Substitutions in a minibinder against toxin HicA

This site on the Pseudomonadota toxin HicA poses a mixed chemical problem. A binder has to cover strands and loops where small and nonpolar residues lie among histidine and amide side chains, while also meeting a tyrosine and positively charged arginines nearby. All structures and outcomes here were computed, so they are predictions of binding and not measurements.

Target sequence: MSKLEKLLAAIRANPKAVRFEDACRVAERLGFVHKGGQGSHRAFGRADEPDLLNFQNRGGCIPPYQARQLIRMMDKYGGEDDEVSD

Starting binder sequence: MSTKELVKKASELIDYYNSRADEFTEEEKKAIKEFFDDELQSLLKLVLEGLVDFKTLHELYDKVDKFENN

The predicted pose of the binder on its target:
């Protein structure tokens, strides 16, 4: 199981304890690019996806609503065969 | 409609549904959640344009978390 697959599984298992840095990393691995925000707030977008991801760092973790939105994108894009390159 | 009015309308709409959450079937709640997601996406785009601040948007996210936990 890849490091990415392990991280995705951990996020699905406990969406109330998703770390801000992990959320950003997963978003980037799903093809999302930083679009805005600074400090404790970051927004991400993907060119062929109409919806944005938005993360707030609350004590090292993101709020549950934001974790659920991340999981939706993981479900949508996480099964694609695009793990070819770093 | 001004951005301030759009934010106020979104807040009042979410508050309305929160106050009546037990009046809806699970199917109706699903549709309401999807409507909230669409509204919040529109507001996030305004935040990226500098027209709404992140704090305002995050307060609305907290209201939606409340609805989803009812």
């Amino acid at each position: 199981m890849s490091k990415l697959e392990k991280l995705l599984a951990a996020i699905r298992a406990n969406p109330k304890a998703v770390r801000f840095e992990d959320a950003c990393r997963v978003a980037e691995r799903l093809g999302f690019v930083h679009k805005g925000g600074q400090g404790s707030h970051r927004a991400f977008g993907r060119a062929d996806e109409p919806d944005l991801l938005n993360f707030q760092n609350r004590g090292g973790c993101i709020p549950p609503y934001q974790a659920r939105q991340l999981i939706r994108m993981m479900d949508k894009y996480g099964g694609e065969d695009d793990e070819v390159s770093d | 409609m001004s951005t301030k009015e759009l934010v106020k309308k979104a807040s009042e709409l979410i508050d309305y549904y929160n106050s009546r959450a037990d009046e809806f079937t699970e199917e109706e709640k699903k549709a309401i959640k999807e409507f909230f997601d669409d509204e919040l996406q529109s507001l996030l785009k305004l935040v990226l344009e500098g027209l709404v601040d992140f704090k305002t948007l995050h307060e609305l996210y907290d209201k939606v978390d409340k609805f989803e936990n009812n």

The 70-residue binder met HicA through its second and third helices. Each round altered the best design so far, called the reference, and was judged against it.

Round 1. D37L, in helix 2, scored below the starting reference. Binder Asp37 had made a hydrogen bond to target Tyr65 and a salt bridge to target Arg72. Leucine can make neither and is bulkier, but the variant could not be placed reliably on the target, so the cause remained open.

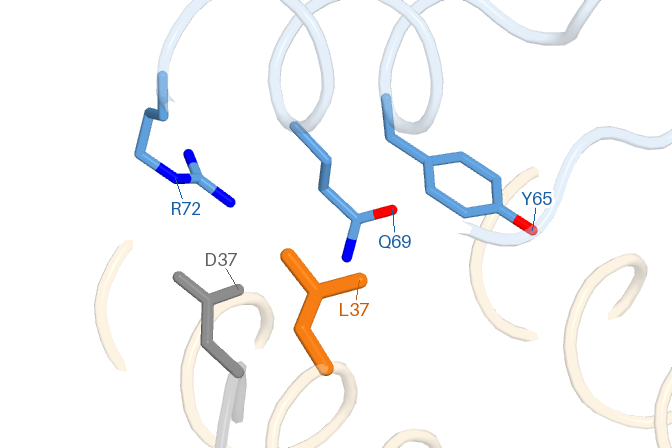
D37L is shown with the old side chain in gray, the new one in orange, and target Tyr65, Gln69 and Arg72 in blue. Dashes in these pictures mark polar contacts in a single prediction; the text follows the consensus of the predictions, so the two can differ.

Round 2. With Q41Y/L57F, the modelled interface deteriorated sharply. Binder Gln41, in helix 2, had rested against target Asp51 and hydrogen-bonded to the backbone of target Leu52, while binder Leu57, in helix 3, only grazed target Asn54. No dependable binding arrangement emerged. The aromatic rings may have crowded the interface or cost the backbone bond, but neither substitution was tested alone.

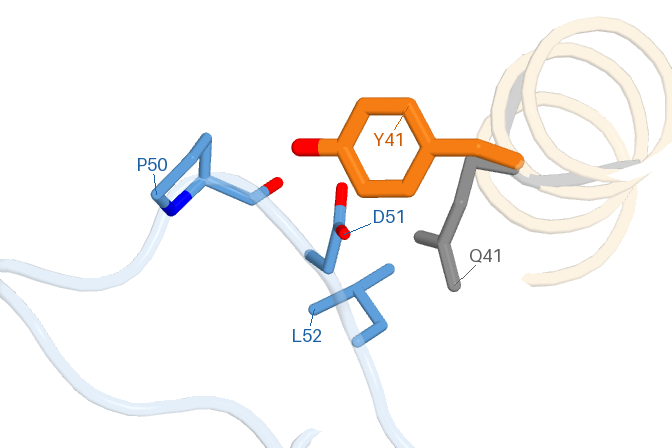
Q41Y is overlaid on the earlier design's pose, beside target Pro50, Asp51 and Leu52.

Round 3. H58L scored far below the reference. From helix 3, binder His58 had hydrogen-bonded to target His41, Asn54 and Gln56. The variant's position on the target was uncertain, but a hydrocarbon side chain would plausibly leave this polar cluster without a partner.

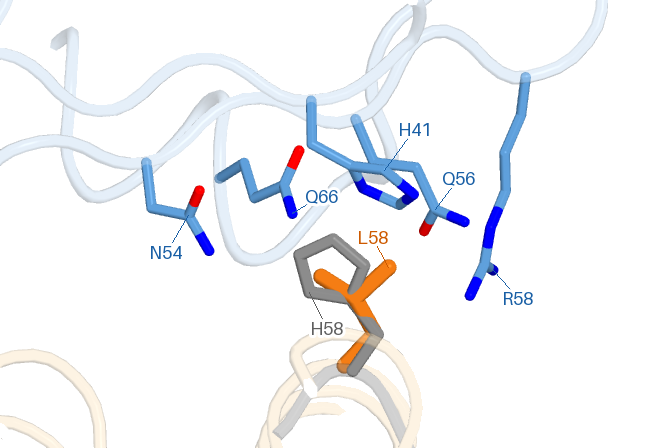
H58L is laid onto the earlier design's pose, with target His41, Asn54, Gln56, Arg58 and Gln66.

Round 4. Q41E/L48F, both in helix 2, brought a large deterioration in the modelled interface. Binder Gln41 had bonded to the backbone of target Leu52, and binder Leu48 had fitted against target Gly36 and Ala43. Glutamate lacks glutamine's side-chain hydrogen-bond donor, and phenylalanine needs more room than leucine. Either could have mattered, and there was no trustworthy complex to distinguish them.

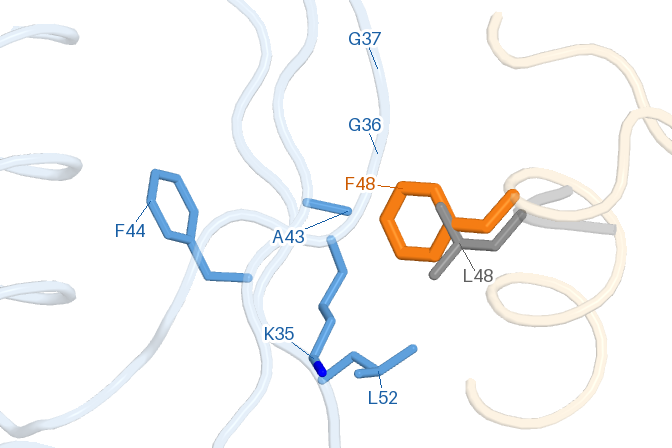
L48F is superimposed on the earlier design's pose, near target Lys35, Gly36, Gly37, Ala43, Phe44 and Leu52.

Round 5. H58D improved the modelled interface and became the reference. Binder Asp58 kept histidine's hydrogen bonds and close fit to target His41 and Gln56, though not the bond to target Asn54. Binder Gln41 also gained packing against target Leu52. Taken with the leucine result, this suggested that position 58 needed a hydrogen-bonding group, and that a compact carboxylate suited the cluster especially well.

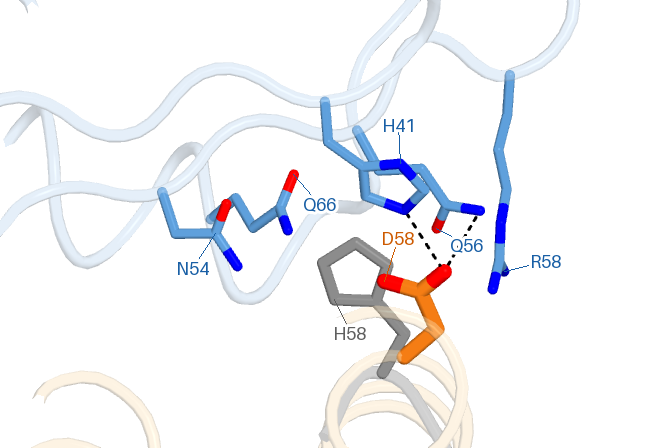
H58D is shown among target His41, Asn54, Gln56, Arg58 and Gln66.

Round 6. S42I scored about level with the reference and was not kept. Neither serine nor isoleucine at this helix 2 position made lasting contact with HicA, so the added nonpolar surface apparently had nothing on the target to cover.

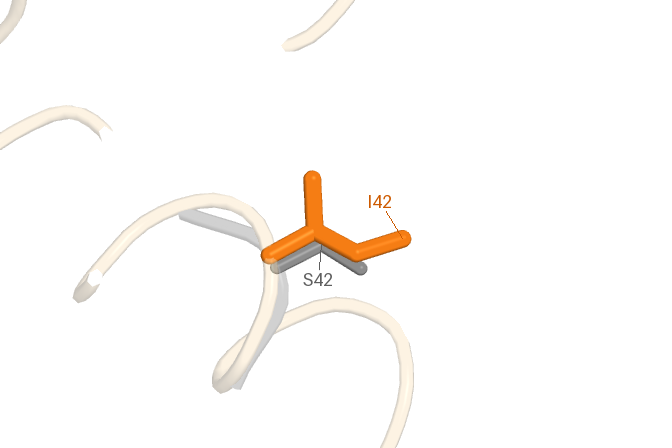
S42I is shown with no target residue near enough to draw.

Round 7. The modelled interface deteriorated with F54D/Y61T, both in helix 3. Binder Phe54 had covered target Gly37, His41 and Asn54, whereas aspartate met target Gln38. Binder Tyr61 had hydrogen-bonded to target Asn54 and lain across Asn54, Tyr65 and Gln66; threonine instead bonded to target Gln56 and touched Pro63. Binder Asp37 also lost its bond to target Tyr65, and binder Leu48 its contact with target Leu52. The smaller side chains probably could not replace the rings' broad coverage, though their separate effects were unknown.

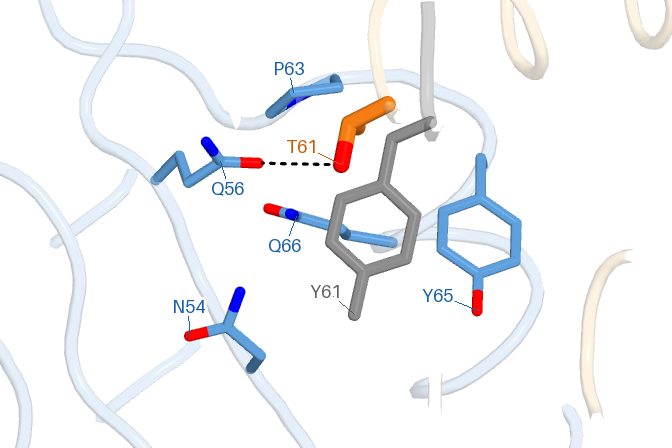
Y61T appears with target Asn54, Gln56, Pro63, Tyr65 and Gln66.

Round 8. D37E scored below the reference. In that reference, binder Asp37 hydrogen-bonded to target Tyr65 and Gln69 and paired with target Arg68. The longer glutamate exchanged these for a salt bridge to target Arg72, and binder Glu68 shifted its packing from target Arg68 to Tyr65. Keeping the charge was not enough, which suggested that length mattered here.

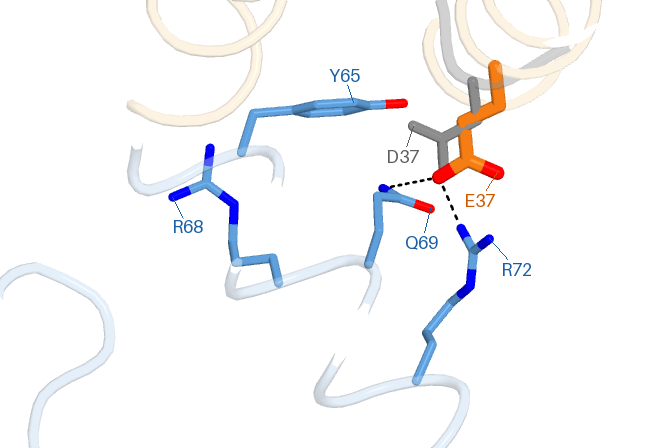
D37E is drawn beside target Tyr65, Arg68, Gln69 and Arg72.

Round 9. After L44R, the modelled interface deteriorated severely. Binder Leu44, in helix 2, had nestled against target strand residues Leu52 and Asn54. The arginine variant found no convincing placement, perhaps because a long, charged side chain was costly to bury where leucine had fitted.

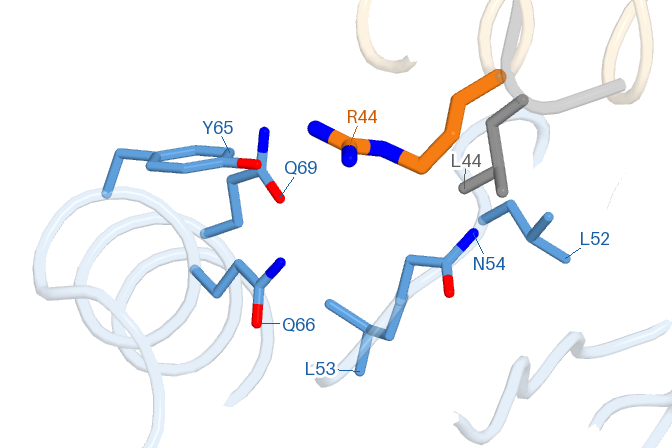
L44R is shown with target Leu52, Leu53, Asn54, Tyr65, Gln66 and Gln69.

Round 10. E68M left the modelled interface essentially unchanged and was not carried forward. Binder Glu68, near the end of helix 3, had lain against target Arg68 and formed a salt bridge with it. Methionine leaned on target Tyr65 instead. Either the salt bridge contributed little or the new nonpolar contact made up for it.

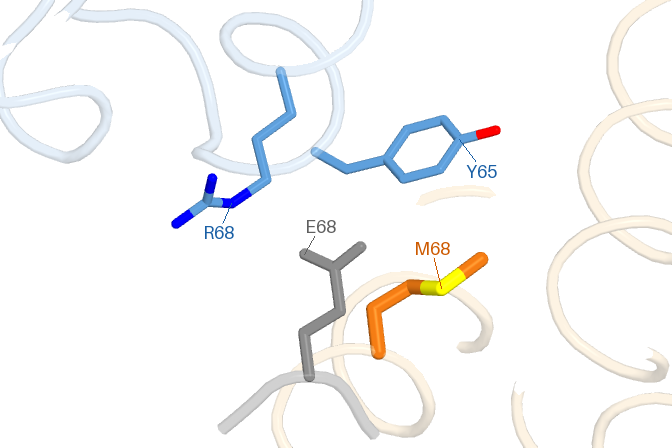
E68M appears next to target Tyr65 and Arg68.

Round 11. L40V scored much the same as the reference, which was retained. Binder Leu40, in helix 2, had pressed against target Tyr65, which the shorter valine scarcely reached. Binder Phe54 gained contact with target Gly36 and Ala43, while binder Asp37 lost its bond to target Gln69. These shifts may have offset one another.

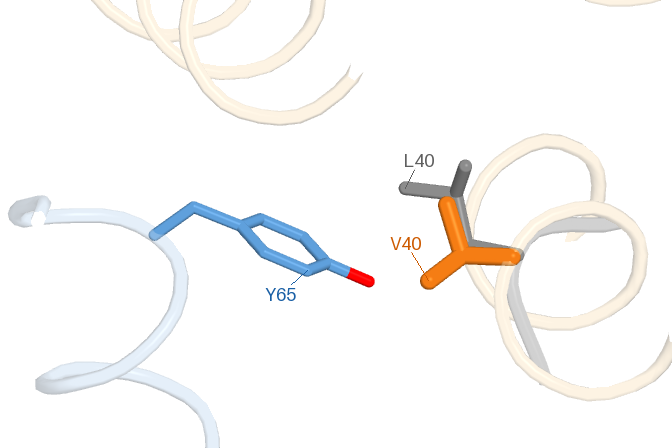
L40V is drawn with target Tyr65.

Round 12. D62R scored below the reference. Binder Asp62, in helix 3, had formed a salt bridge with Arg58 in a target loop. The new arginine still touched that residue but brought like charges together, and binder Tyr61 lost its packing against target Asn54 and Gln66. Repulsion was the likely cause, possibly compounded by the disturbance of the neighbouring ring.

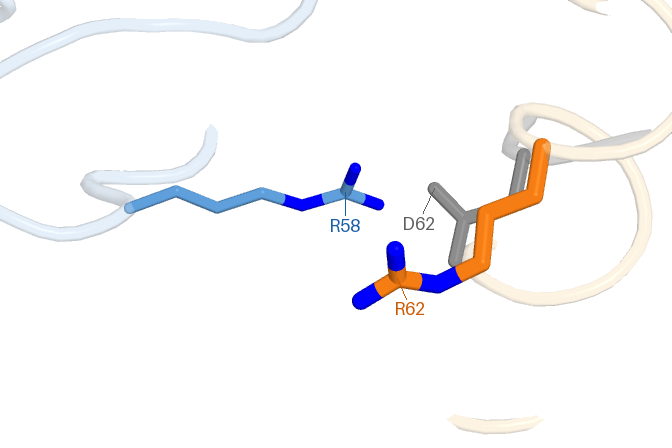
D62R is shown beside target Arg58.

Round 13. E68I made no appreciable difference to the modelled interface and was set aside. Like methionine, isoleucine gave up the pairing with target Arg68 for contact with target Tyr65. Binder Lys45 gained contact with target Leu52, and binder Asp37 lost its bond to target Gln69. Position 68 again appeared to accept either charged or nonpolar chemistry.

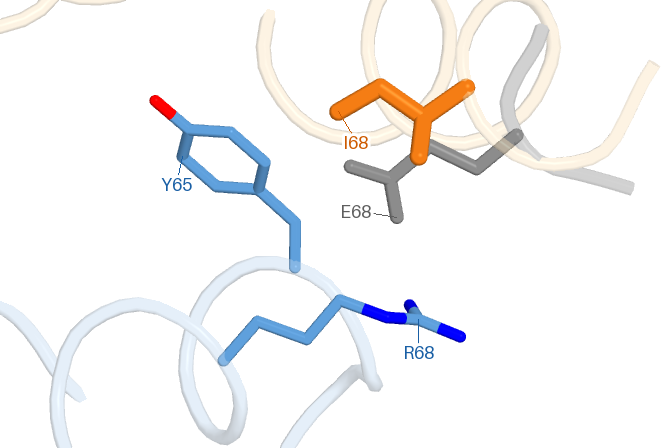
E68I is pictured with target Tyr65 and Arg68.

Round 14. D37V/F54L scored far below the reference. Binder Val37 touched target Tyr65 but lacked aspartate's polar links to target Tyr65, Arg68 and Gln69. Binder Leu54 kept contact with target His41 but not Gly37 or Asn54, and binder Tyr61 lost contact with target Gln66. As in round 7, removing the Phe54 ring may have hurt, but its effect could not be separated from the accompanying substitution.

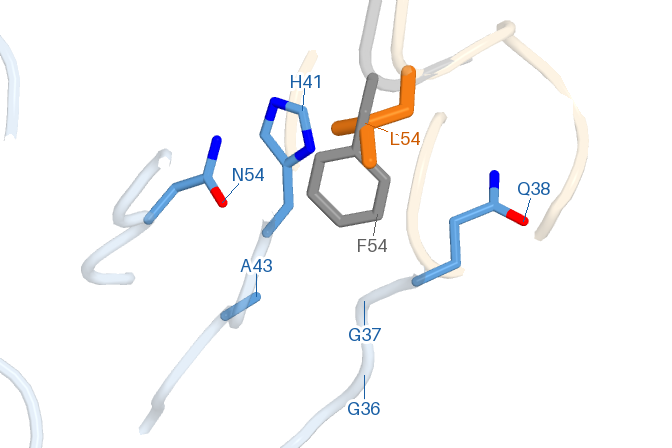
F54L appears among target Gly36, Gly37, Gln38, His41, Ala43 and Asn54.

Round 15. D37G scored above the reference and was carried forward with H58D. Binder Gly37 only brushed target Tyr65, giving up aspartate's hydrogen bonds and salt bridge. Binder Glu68 gained packing against target Tyr65, while binder Tyr61 lost its hydrogen bond to target Asn54. The contacts alone did not explain the gain. Since leucine and glutamate had both scored below aspartate, small size may have mattered more here than polar bonding.

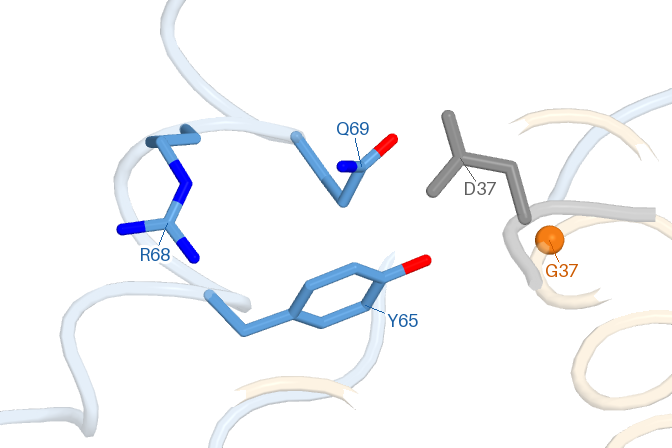
D37G is shown near target Tyr65, Arg68 and Gln69.

Round 16. With K45R/D65E, the modelled interface improved, and both substitutions were kept. In helix 2, binder Lys45 had rested on target Leu52, whereas arginine only skimmed target Pro50 and Leu52. In helix 3, binder Glu65 preserved aspartate's contact with target Tyr65 and salt bridge to Arg68. It also reached target Pro64 and hydrogen-bonded to the Tyr65 backbone, restoring contacts seen in the starting design. This suggested a benefit from glutamate's longer reach, but neither substitution was isolated.

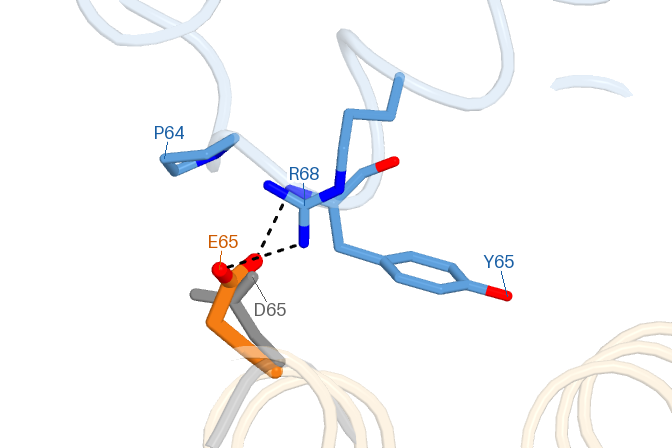
D65E is drawn with target Pro64, Tyr65 and Arg68.

The best design overall carried D37G/K45R/H58D/D65E. It scored far above the starting binder, and its interface was predicted with confidence.

Final binder sequence: MSTKELVKKASELIDYYNSRADEFTEEEKKAIKEFFGDELQSLLRLVLEGLVDFKTLDELYDKVEKFENN

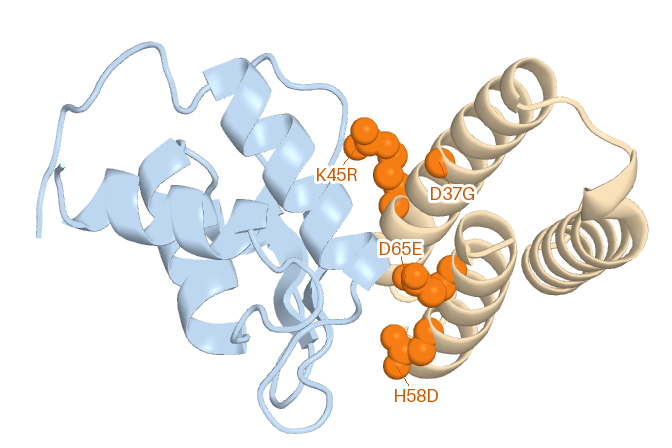
The final complex is shown with the target in pale blue, the binder in pale orange, and side chains that differ from the start as orange spheres.

On binder helix 3, the predictions favored acidic side chains: Asp58 hydrogen-bonding to target His41 and Gln56, Asp62 pairing with target Arg58, and Glu65, introduced together with Arg45, meeting target Arg68 and the Tyr65 backbone. Binder Phe54 and Tyr61 supplied aromatic coverage, and binder Val64 lay against target Tyr65. On helix 2, the favored arrangement had Leu44 and Leu48 against the target strands, Gln41 bonding to the backbone of target Leu52, and glycine at position 37. Binder positions 40, 42 and 68 tolerated the substitutions tried.

The predictions argued against giving the binder leucine at 58, arginine at 44 or 62, or leucine or glutamate at 37. Replacing binder Gln41, Leu48, Phe54, Leu57 or Tyr61 also looked unfavorable, though that evidence came only from paired substitutions.